Substitutions in an antibody Fv designed against a Sulfolobaceae thiamine-binding protein domain-containing protein

Target sequence: MKVLVDIAVEPLGTSSTSISKYVKKVFEILDRRGIRYYPAPSMTTIELDDITQLGYLLKEINDELEKMGVKRVVTLLKIDDRRDKENSIDHKLEVIKK

Starting Fv: VH: EVQLVQSGAEVKKPGASVKVSCKASGYTSTDFLMHWVRQAPGQGLEWIGYIRPRFDDATYRRKFQGRVTMTADTSTSTVYMELSSLRSEDTAVYYCARGVGEAGYTVGYYWGQGTLVTVSS VL: DVQVTQSPSSLSASVGDRVTITCRSSQSLQTSDGINYLSWYLHKPGKAPQLLIYEASKRASGVPDRFSGSGSGTDFTLTISSLQPEDFATYYCQQHYDTPYTFGQGTKVEIK

The site centres on the target helix bearing K24 to R33 and the loop and strand that follow it to P39, with a second helix contributing Y56, K59, E60 and E64. In the starting design, VH meets target F27, D31 and the strand, while VL reaches across both helices. Residues are numbered sequentially along each chain. Nothing here is measured: the structures and all effects on binding are computed predictions.

Trial 1 takes the starting design as the current lead. If we introduce VH L33N + VH G104K + VL D33Y, predicted binding is far looser. The substitutions replace a leucine resting against target D31, a glycine grazing target D31 and G34, and an aspartate salt-bridged to target R33. Lost packing and charge pairing are plausible causes, but the variant cannot be placed reliably on the target.

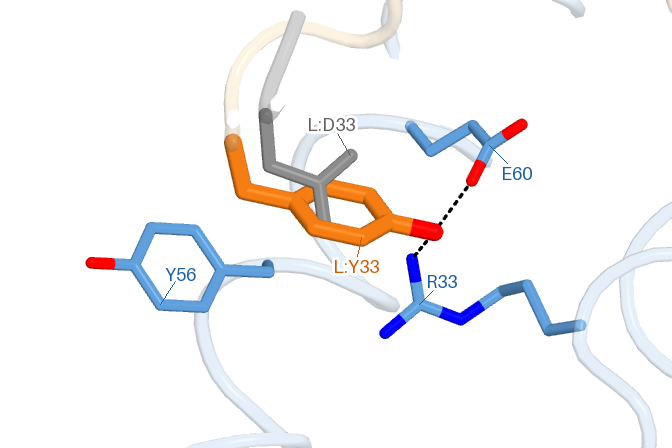
VL D33Y, with the old side chain in gray, the new one in orange, and target R33, Y56 and E60 in blue. In every panel, a dashed line is a polar contact in that particular model; the discussion ignores those that don't recur across predictions.

In trial 2, the VH R54Y + VH G104S + VL Y97K variant, set against the current lead, is a weaker predicted binder. Beforehand, VH R54 lies against target Y38, and VL Y97 both touches and hydrogen-bonds to target R32 and E64. No dependable complex emerges, so the loss cannot be traced to one substitution.

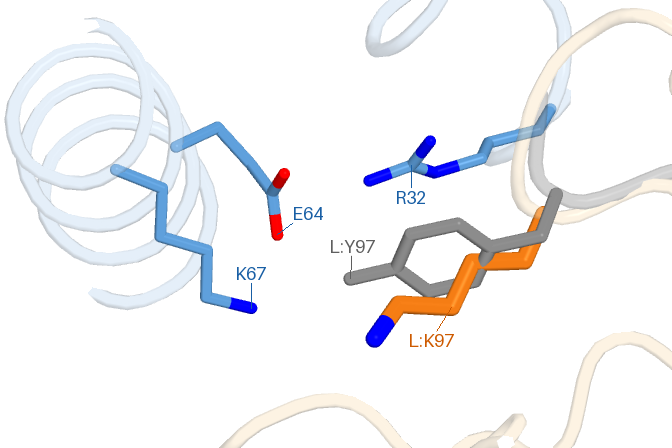
VL Y97K with target R32, E64 and K67.

Under VH D31A + VH G104L + VL S32K, in trial 3, modelled binding is worse. VL S32 sits against target K59, where a lysine might be repelled, although the variant's binding geometry is uncertain. VH G104 may also have little room for a side chain, but none of these trials changes it alone.

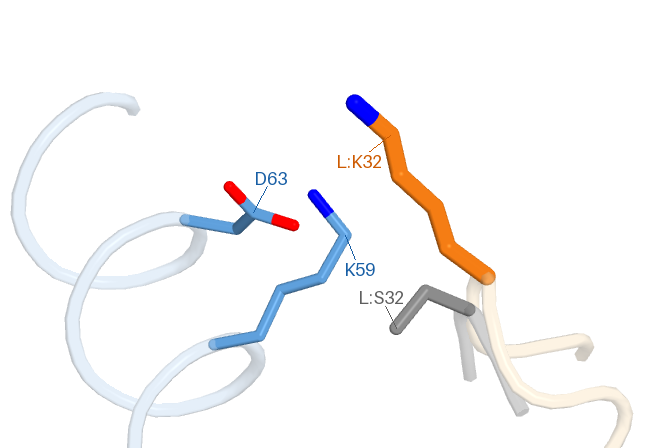
VL S32K with target K59 and D63.

If we introduce VH F55Y, in trial 4, predicted binding holds about steady. This CDR-H2 phenylalanine lies against target Y38 and P39, and tyrosine keeps the proline contact only. The added hydroxyl appears tolerated without offering a benefit, so phenylalanine stays.

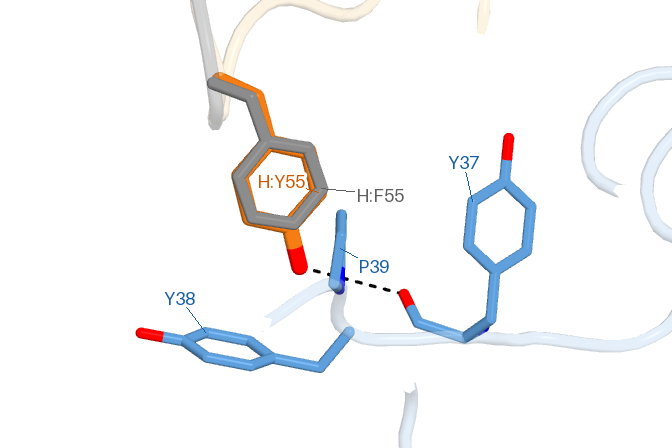
VH F55Y with target Y37, Y38 and P39.

The VH Y105E + VL T31H + VL Y37E variant of trial 5 is expected to be a far weaker binder than the current lead. Both tyrosines originally lean on target R32, with VH Y105 also covering target R33 and G34, while VL T31 touches target E60. Glutamates might complement the arginines but give up broad aromatic surfaces. Without a reliable complex, the cause remains open.

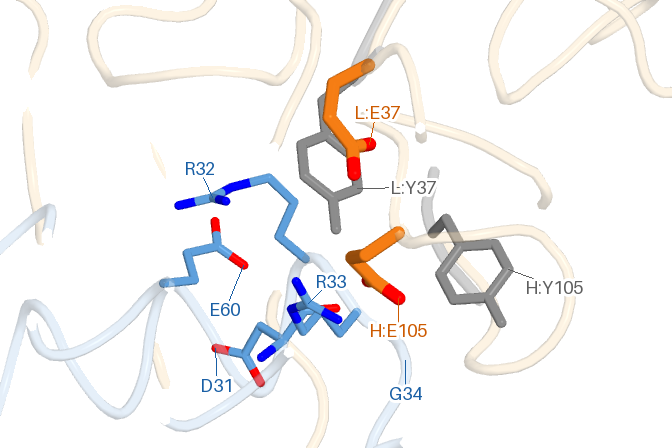
VH Y105E + VL Y37E with target D31, R32, R33, G34 and E60.

Under VL T31R, in trial 6, predicted binding is far worse. The small CDR-L1 threonine fits against target E60, whereas the arginine variant has no well-defined placement. Although arginine could pair with that glutamate, it may be too bulky here or be repelled by nearby target R32 and R33.

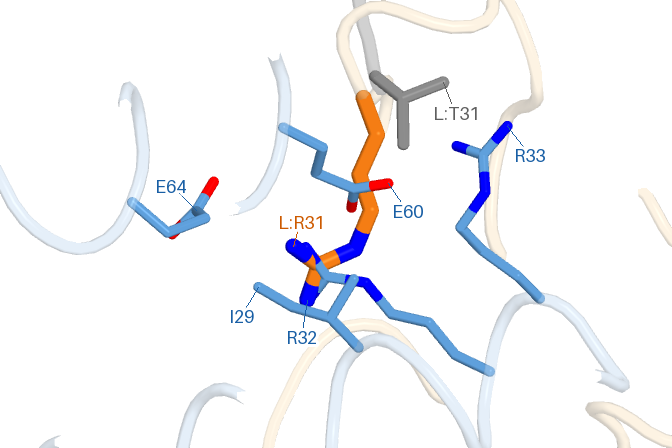
VL T31R laid onto the earlier design's pose, with target I29, R32, R33, E60 and E64.

If we introduce VH Y27G + VH F32R + VH R52L, in trial 7, modelled binding is far tighter, and the variant becomes the current lead. VH F32 has no stable target contact, but arginine there forms a salt bridge with target D31, hydrogen-bonds to the backbone of target I35 and rests on target Y37. VH L52 gives up the former arginine's bonds to target D31 and Y37 while staying against target F27, a natural partner for leucine. The charge pairing thus moves from CDR-H2 to CDR-H1, and neighbouring VH L33 gains contact with target E28 and a backbone hydrogen bond to target Y37. VH position 27 has no lasting target contact before or after, and its contribution is unresolved.

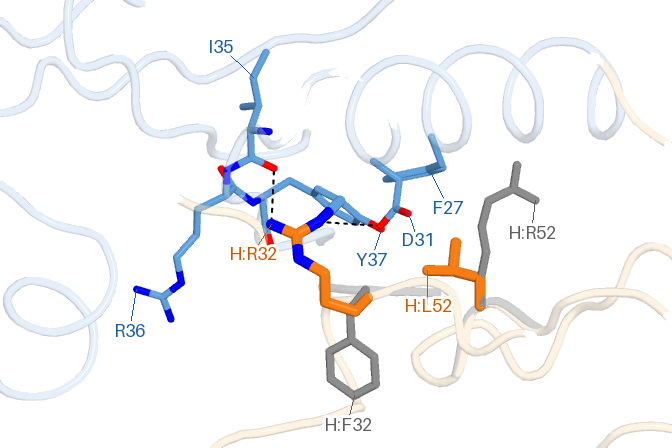
VH F32R + VH R52L, with the earlier binder laid onto the variant's pose, beside target F27, D31, I35, R36 and Y37.

In trial 8, the VH L33T + VH F55Y + VL D98F variant is a far weaker predicted binder than the current lead. It shortens the leucine lying against target E28 and D31 and removes the aspartate paired with target K25. Either could matter, given that VH F55Y alone is tolerated in the starting design, but the new contacts cannot be established.

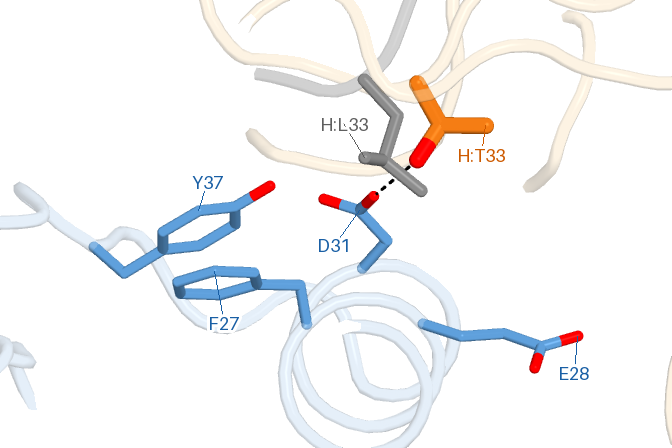
VH L33T with target F27, E28, D31 and Y37.

Under VH L33H + VH G101V + VL T31N, in trial 9, computed binding is worse. VH H33 touches target F27 instead of E28, and VH V101 exchanges the glycine's backbone hydrogen bond to target R36 for contact with target G34. New hydrogen bonds join VL N31 to target E60 and VH H35 to target D31. They may be outweighed by lost packing, including that of VH R32 on target Y37.

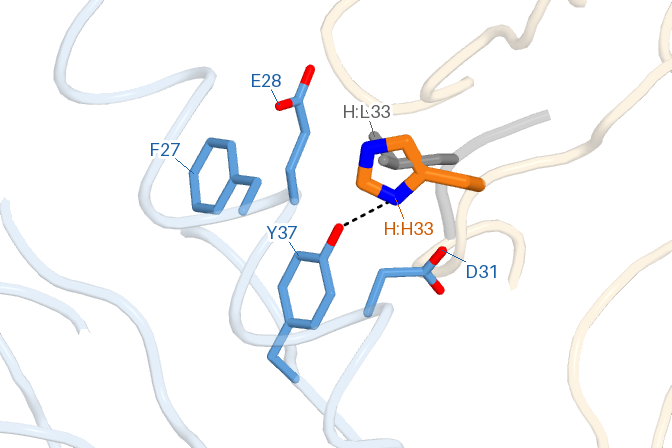
VH L33H with target F27, E28, D31 and Y37.

If we introduce VH G101H + VH E102W + VL Y37E, in trial 10, predicted binding is looser. CDR-H3 trades its backbone hydrogen bond with target R36 for one with target G34. VL E37 still touches target R32 but loses the tyrosine's packing and hydrogen bond with target E60. Placing an acid near that glutamate may contribute, though the effect is not isolated.

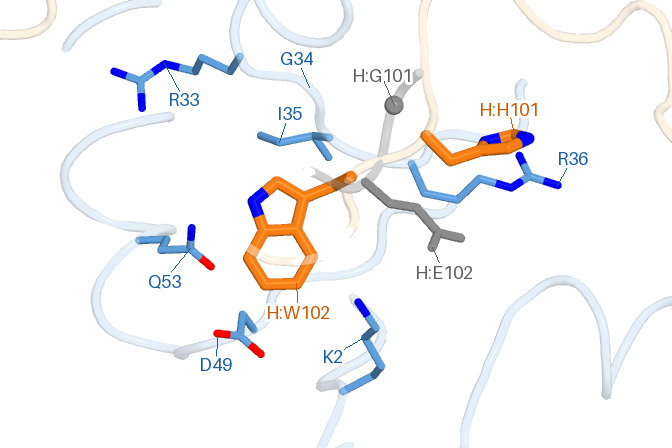
VH G101H + VH E102W with target residues including R33, G34, I35 and R36.

The VH L52R + VH V100L + VH Y105G variant of trial 11, set against the current lead, is a weaker predicted binder. The restored VH R52 regains its bonds to target D31 and Y37, but contact with target F27 disappears and VH R32 loses its own salt bridge. The two arginines appear to compete for one aspartate. The altered CDR-H3 positions make little or no target contact, although indirect effects are possible.

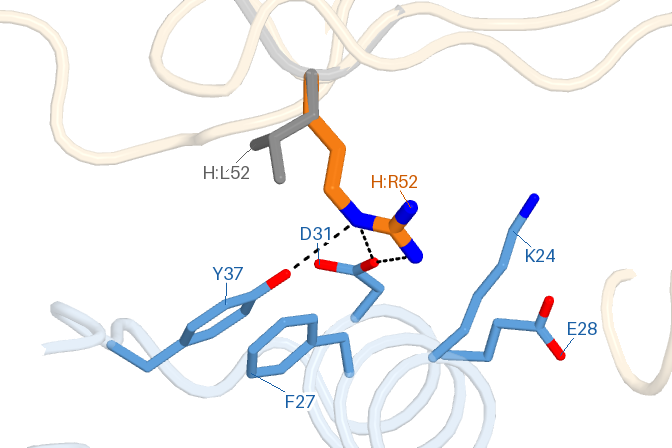
VH L52R, with the earlier binder laid onto the variant's pose, beside target F27, D31 and Y37.

Under VH R32K + VH Y50R + VL Y101N, in trial 12, modelled binding is far worse. Lysine keeps the charge at VH position 32 but only brushes target D31, I35 and Y37, suggesting that arginine's flat, multiply hydrogen-bonding head matters. VH R50 turns a hydrogen bond with target E28 into a salt bridge, yet VH A58 and T59 lose their hydrogen bonds to target K24. VL position 101 remains peripheral.

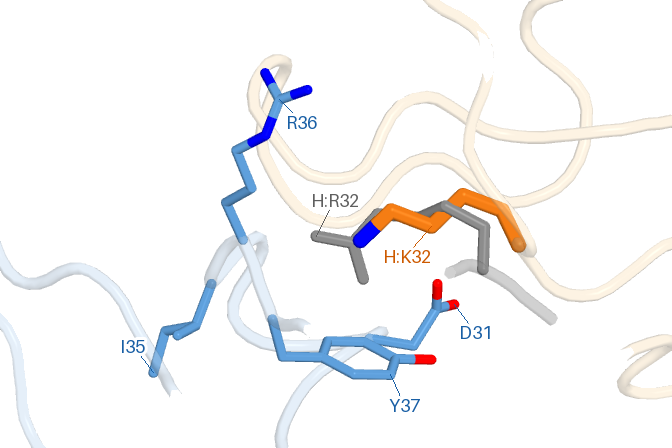
VH R32K with target D31, I35, R36 and Y37.

If we introduce VH R32F + VH L33Q + VL I35L, in trial 13, expected binding is far looser. Phenylalanine rests on target R36 and cannot reproduce the arginine's polar bonds. Glutamine keeps contact with target D31 but not with target E28 or Y37. New packing of VL L35 against target R33 apparently does not compensate.

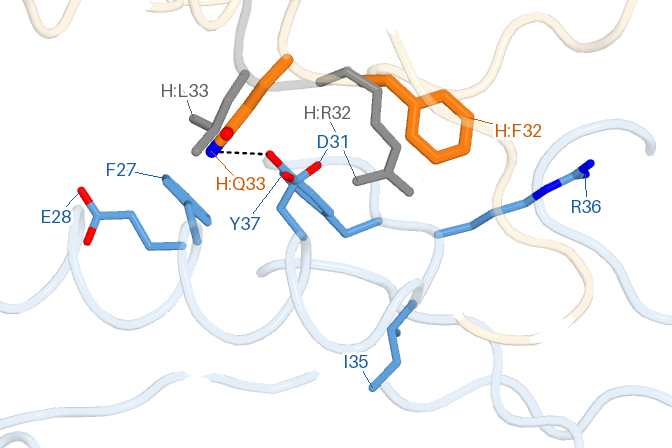
VH R32F + VH L33Q with target F27, E28, D31, I35, R36 and Y37.

In trial 14, the VH L33Q variant is a weaker predicted binder than the current lead. Contact with target E28 and the backbone hydrogen bond to target Y37 again disappear. Its neighbours also loosen, VH D31 leaving target P39 and VH R32 leaving target I35 and Y37. Leucine therefore seems to seat CDR-H1 against the helix in a way that polar glutamine does not.

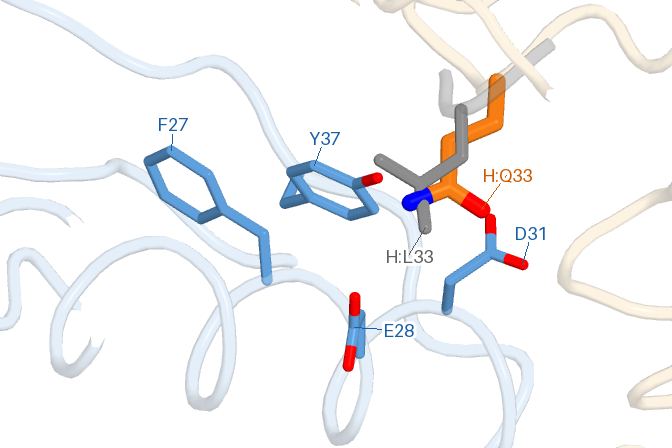
VH L33Q with target F27, E28, D31 and Y37.

Under VL Y97K, in trial 15, predicted binding is essentially unaffected, and the current lead stands. Lysine loses the hydrogen bonds to target E64 and K67 and brings a like charge near the latter, but the backbone hydrogen bond to target R32 survives. This side chain appears to matter little, which points towards the VH substitutions as the cost in trial 2.

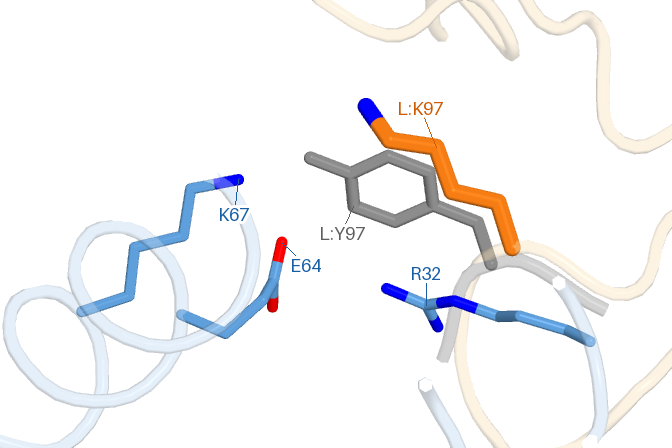
VL Y97K beside target R32, E64 and K67.

If we introduce VH G101E, in trial 16, modelled binding is tighter, and this variant becomes the current lead. Glutamate lies against target R36, replacing the glycine's backbone hydrogen bond. No salt bridge is seen, but general charge attraction could distinguish it from the valine and histidine tried earlier in combinations. Elsewhere, VH L33 gains contact with target F27 and VH H35 hydrogen-bonds to target D31, so part of the benefit may be indirect.

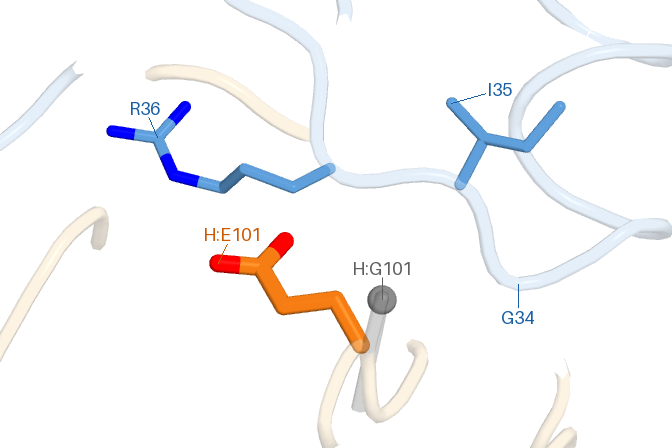
VH G101E with target G34, I35 and R36.

The VH R54Y variant of trial 17, set against the current lead, is a weaker predicted binder. Arginine lies along target Y38 and P39 and hydrogen-bonds to the proline's backbone. Tyrosine shifts to target P39 and A40 without that bond, while VH F55 loses contact with target A40. Arginine's reach and hydrogen-bond donors probably suit this strand better.

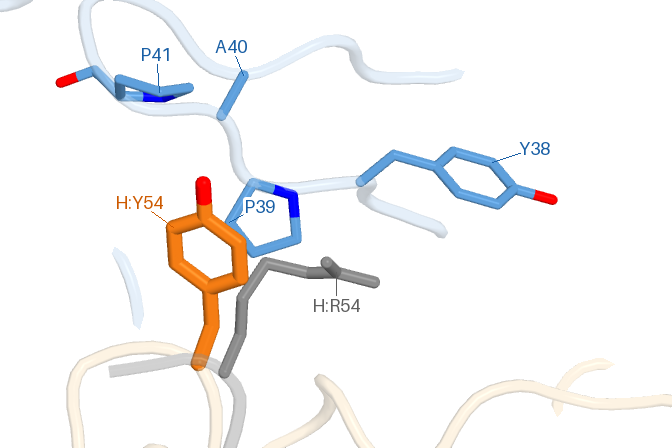
VH R54Y with target Y38, P39, A40 and P41.

Under VH R32Y + VH V100L + VH Y105G, in trial 18, computed binding is worse. VH Y32 hydrogen-bonds to target R36 and touches target Y37, but the arginine's bonds to target D31 and I35 are gone. VH G105 also forfeits the tyrosine's contact with target Q53, while VH position 100 stays marginal. Both losses may contribute.

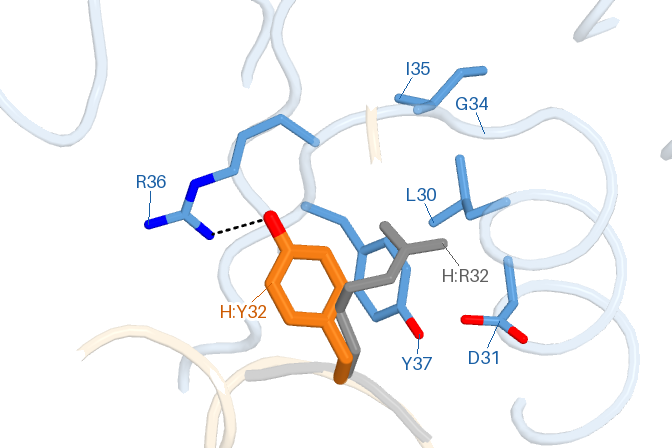
VH R32Y with target L30, D31, G34, I35, R36 and Y37.

The best design overall is that of trial 16, which carries VH Y27G + VH F32R + VH R52L + VH G101E with VL unchanged. It is predicted to bind far better than the starting design, and its interface is modelled with confidence.

Final Fv: VH: EVQLVQSGAEVKKPGASVKVSCKASGGTSTDRLMHWVRQAPGQGLEWIGYILPRFDDATYRRKFQGRVTMTADTSTSTVYMELSSLRSEDTAVYYCARGVEEAGYTVGYYWGQGTLVTVSS VL: DVQVTQSPSSLSASVGDRVTITCRSSQSLQTSDGINYLSWYLHKPGKAPQLLIYEASKRASGVPDRFSGSGSGTDFTLTISSLQPEDFATYYCQQHYDTPYTFGQGTKVEIK

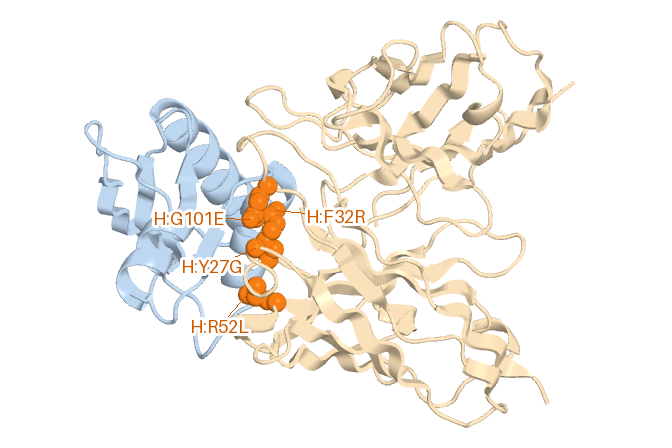
The whole final complex, with the target in pale blue, the binder in pale orange and side chains that differ from the start as orange spheres.

The predictions favor a binder organized around target F27, D31 and the adjoining loop and strand. Arginine at VH 32 ties together target D31, I35 and Y37, and leucine at VH 33 appears to hold it in place. Leucine at VH 52 and an aromatic ring at VH 55 cover target F27, arginine at VH 54 bonds to the backbone of target P39, and glutamate at VH 101 meets target R36. Single substitutions support the choices at VH 33, 54 and 101, whereas those at VH 32 and 52 are inferred from combinations.

Around this core, the favored design keeps VH Y50 on target E28, VL Y37 and the small VL T31 on target E60, and aspartates at VH 31, VH 57, VL 33 and VL 98 paired with target R36, K24, R33 and K25, respectively. VL 97 tolerates lysine. The predictions argue against arginine at VL 31, glutamine at VH 33 and tyrosine at VH 54 and, less directly, against replacing VH R32 or adding a second arginine that competes with it for target D31.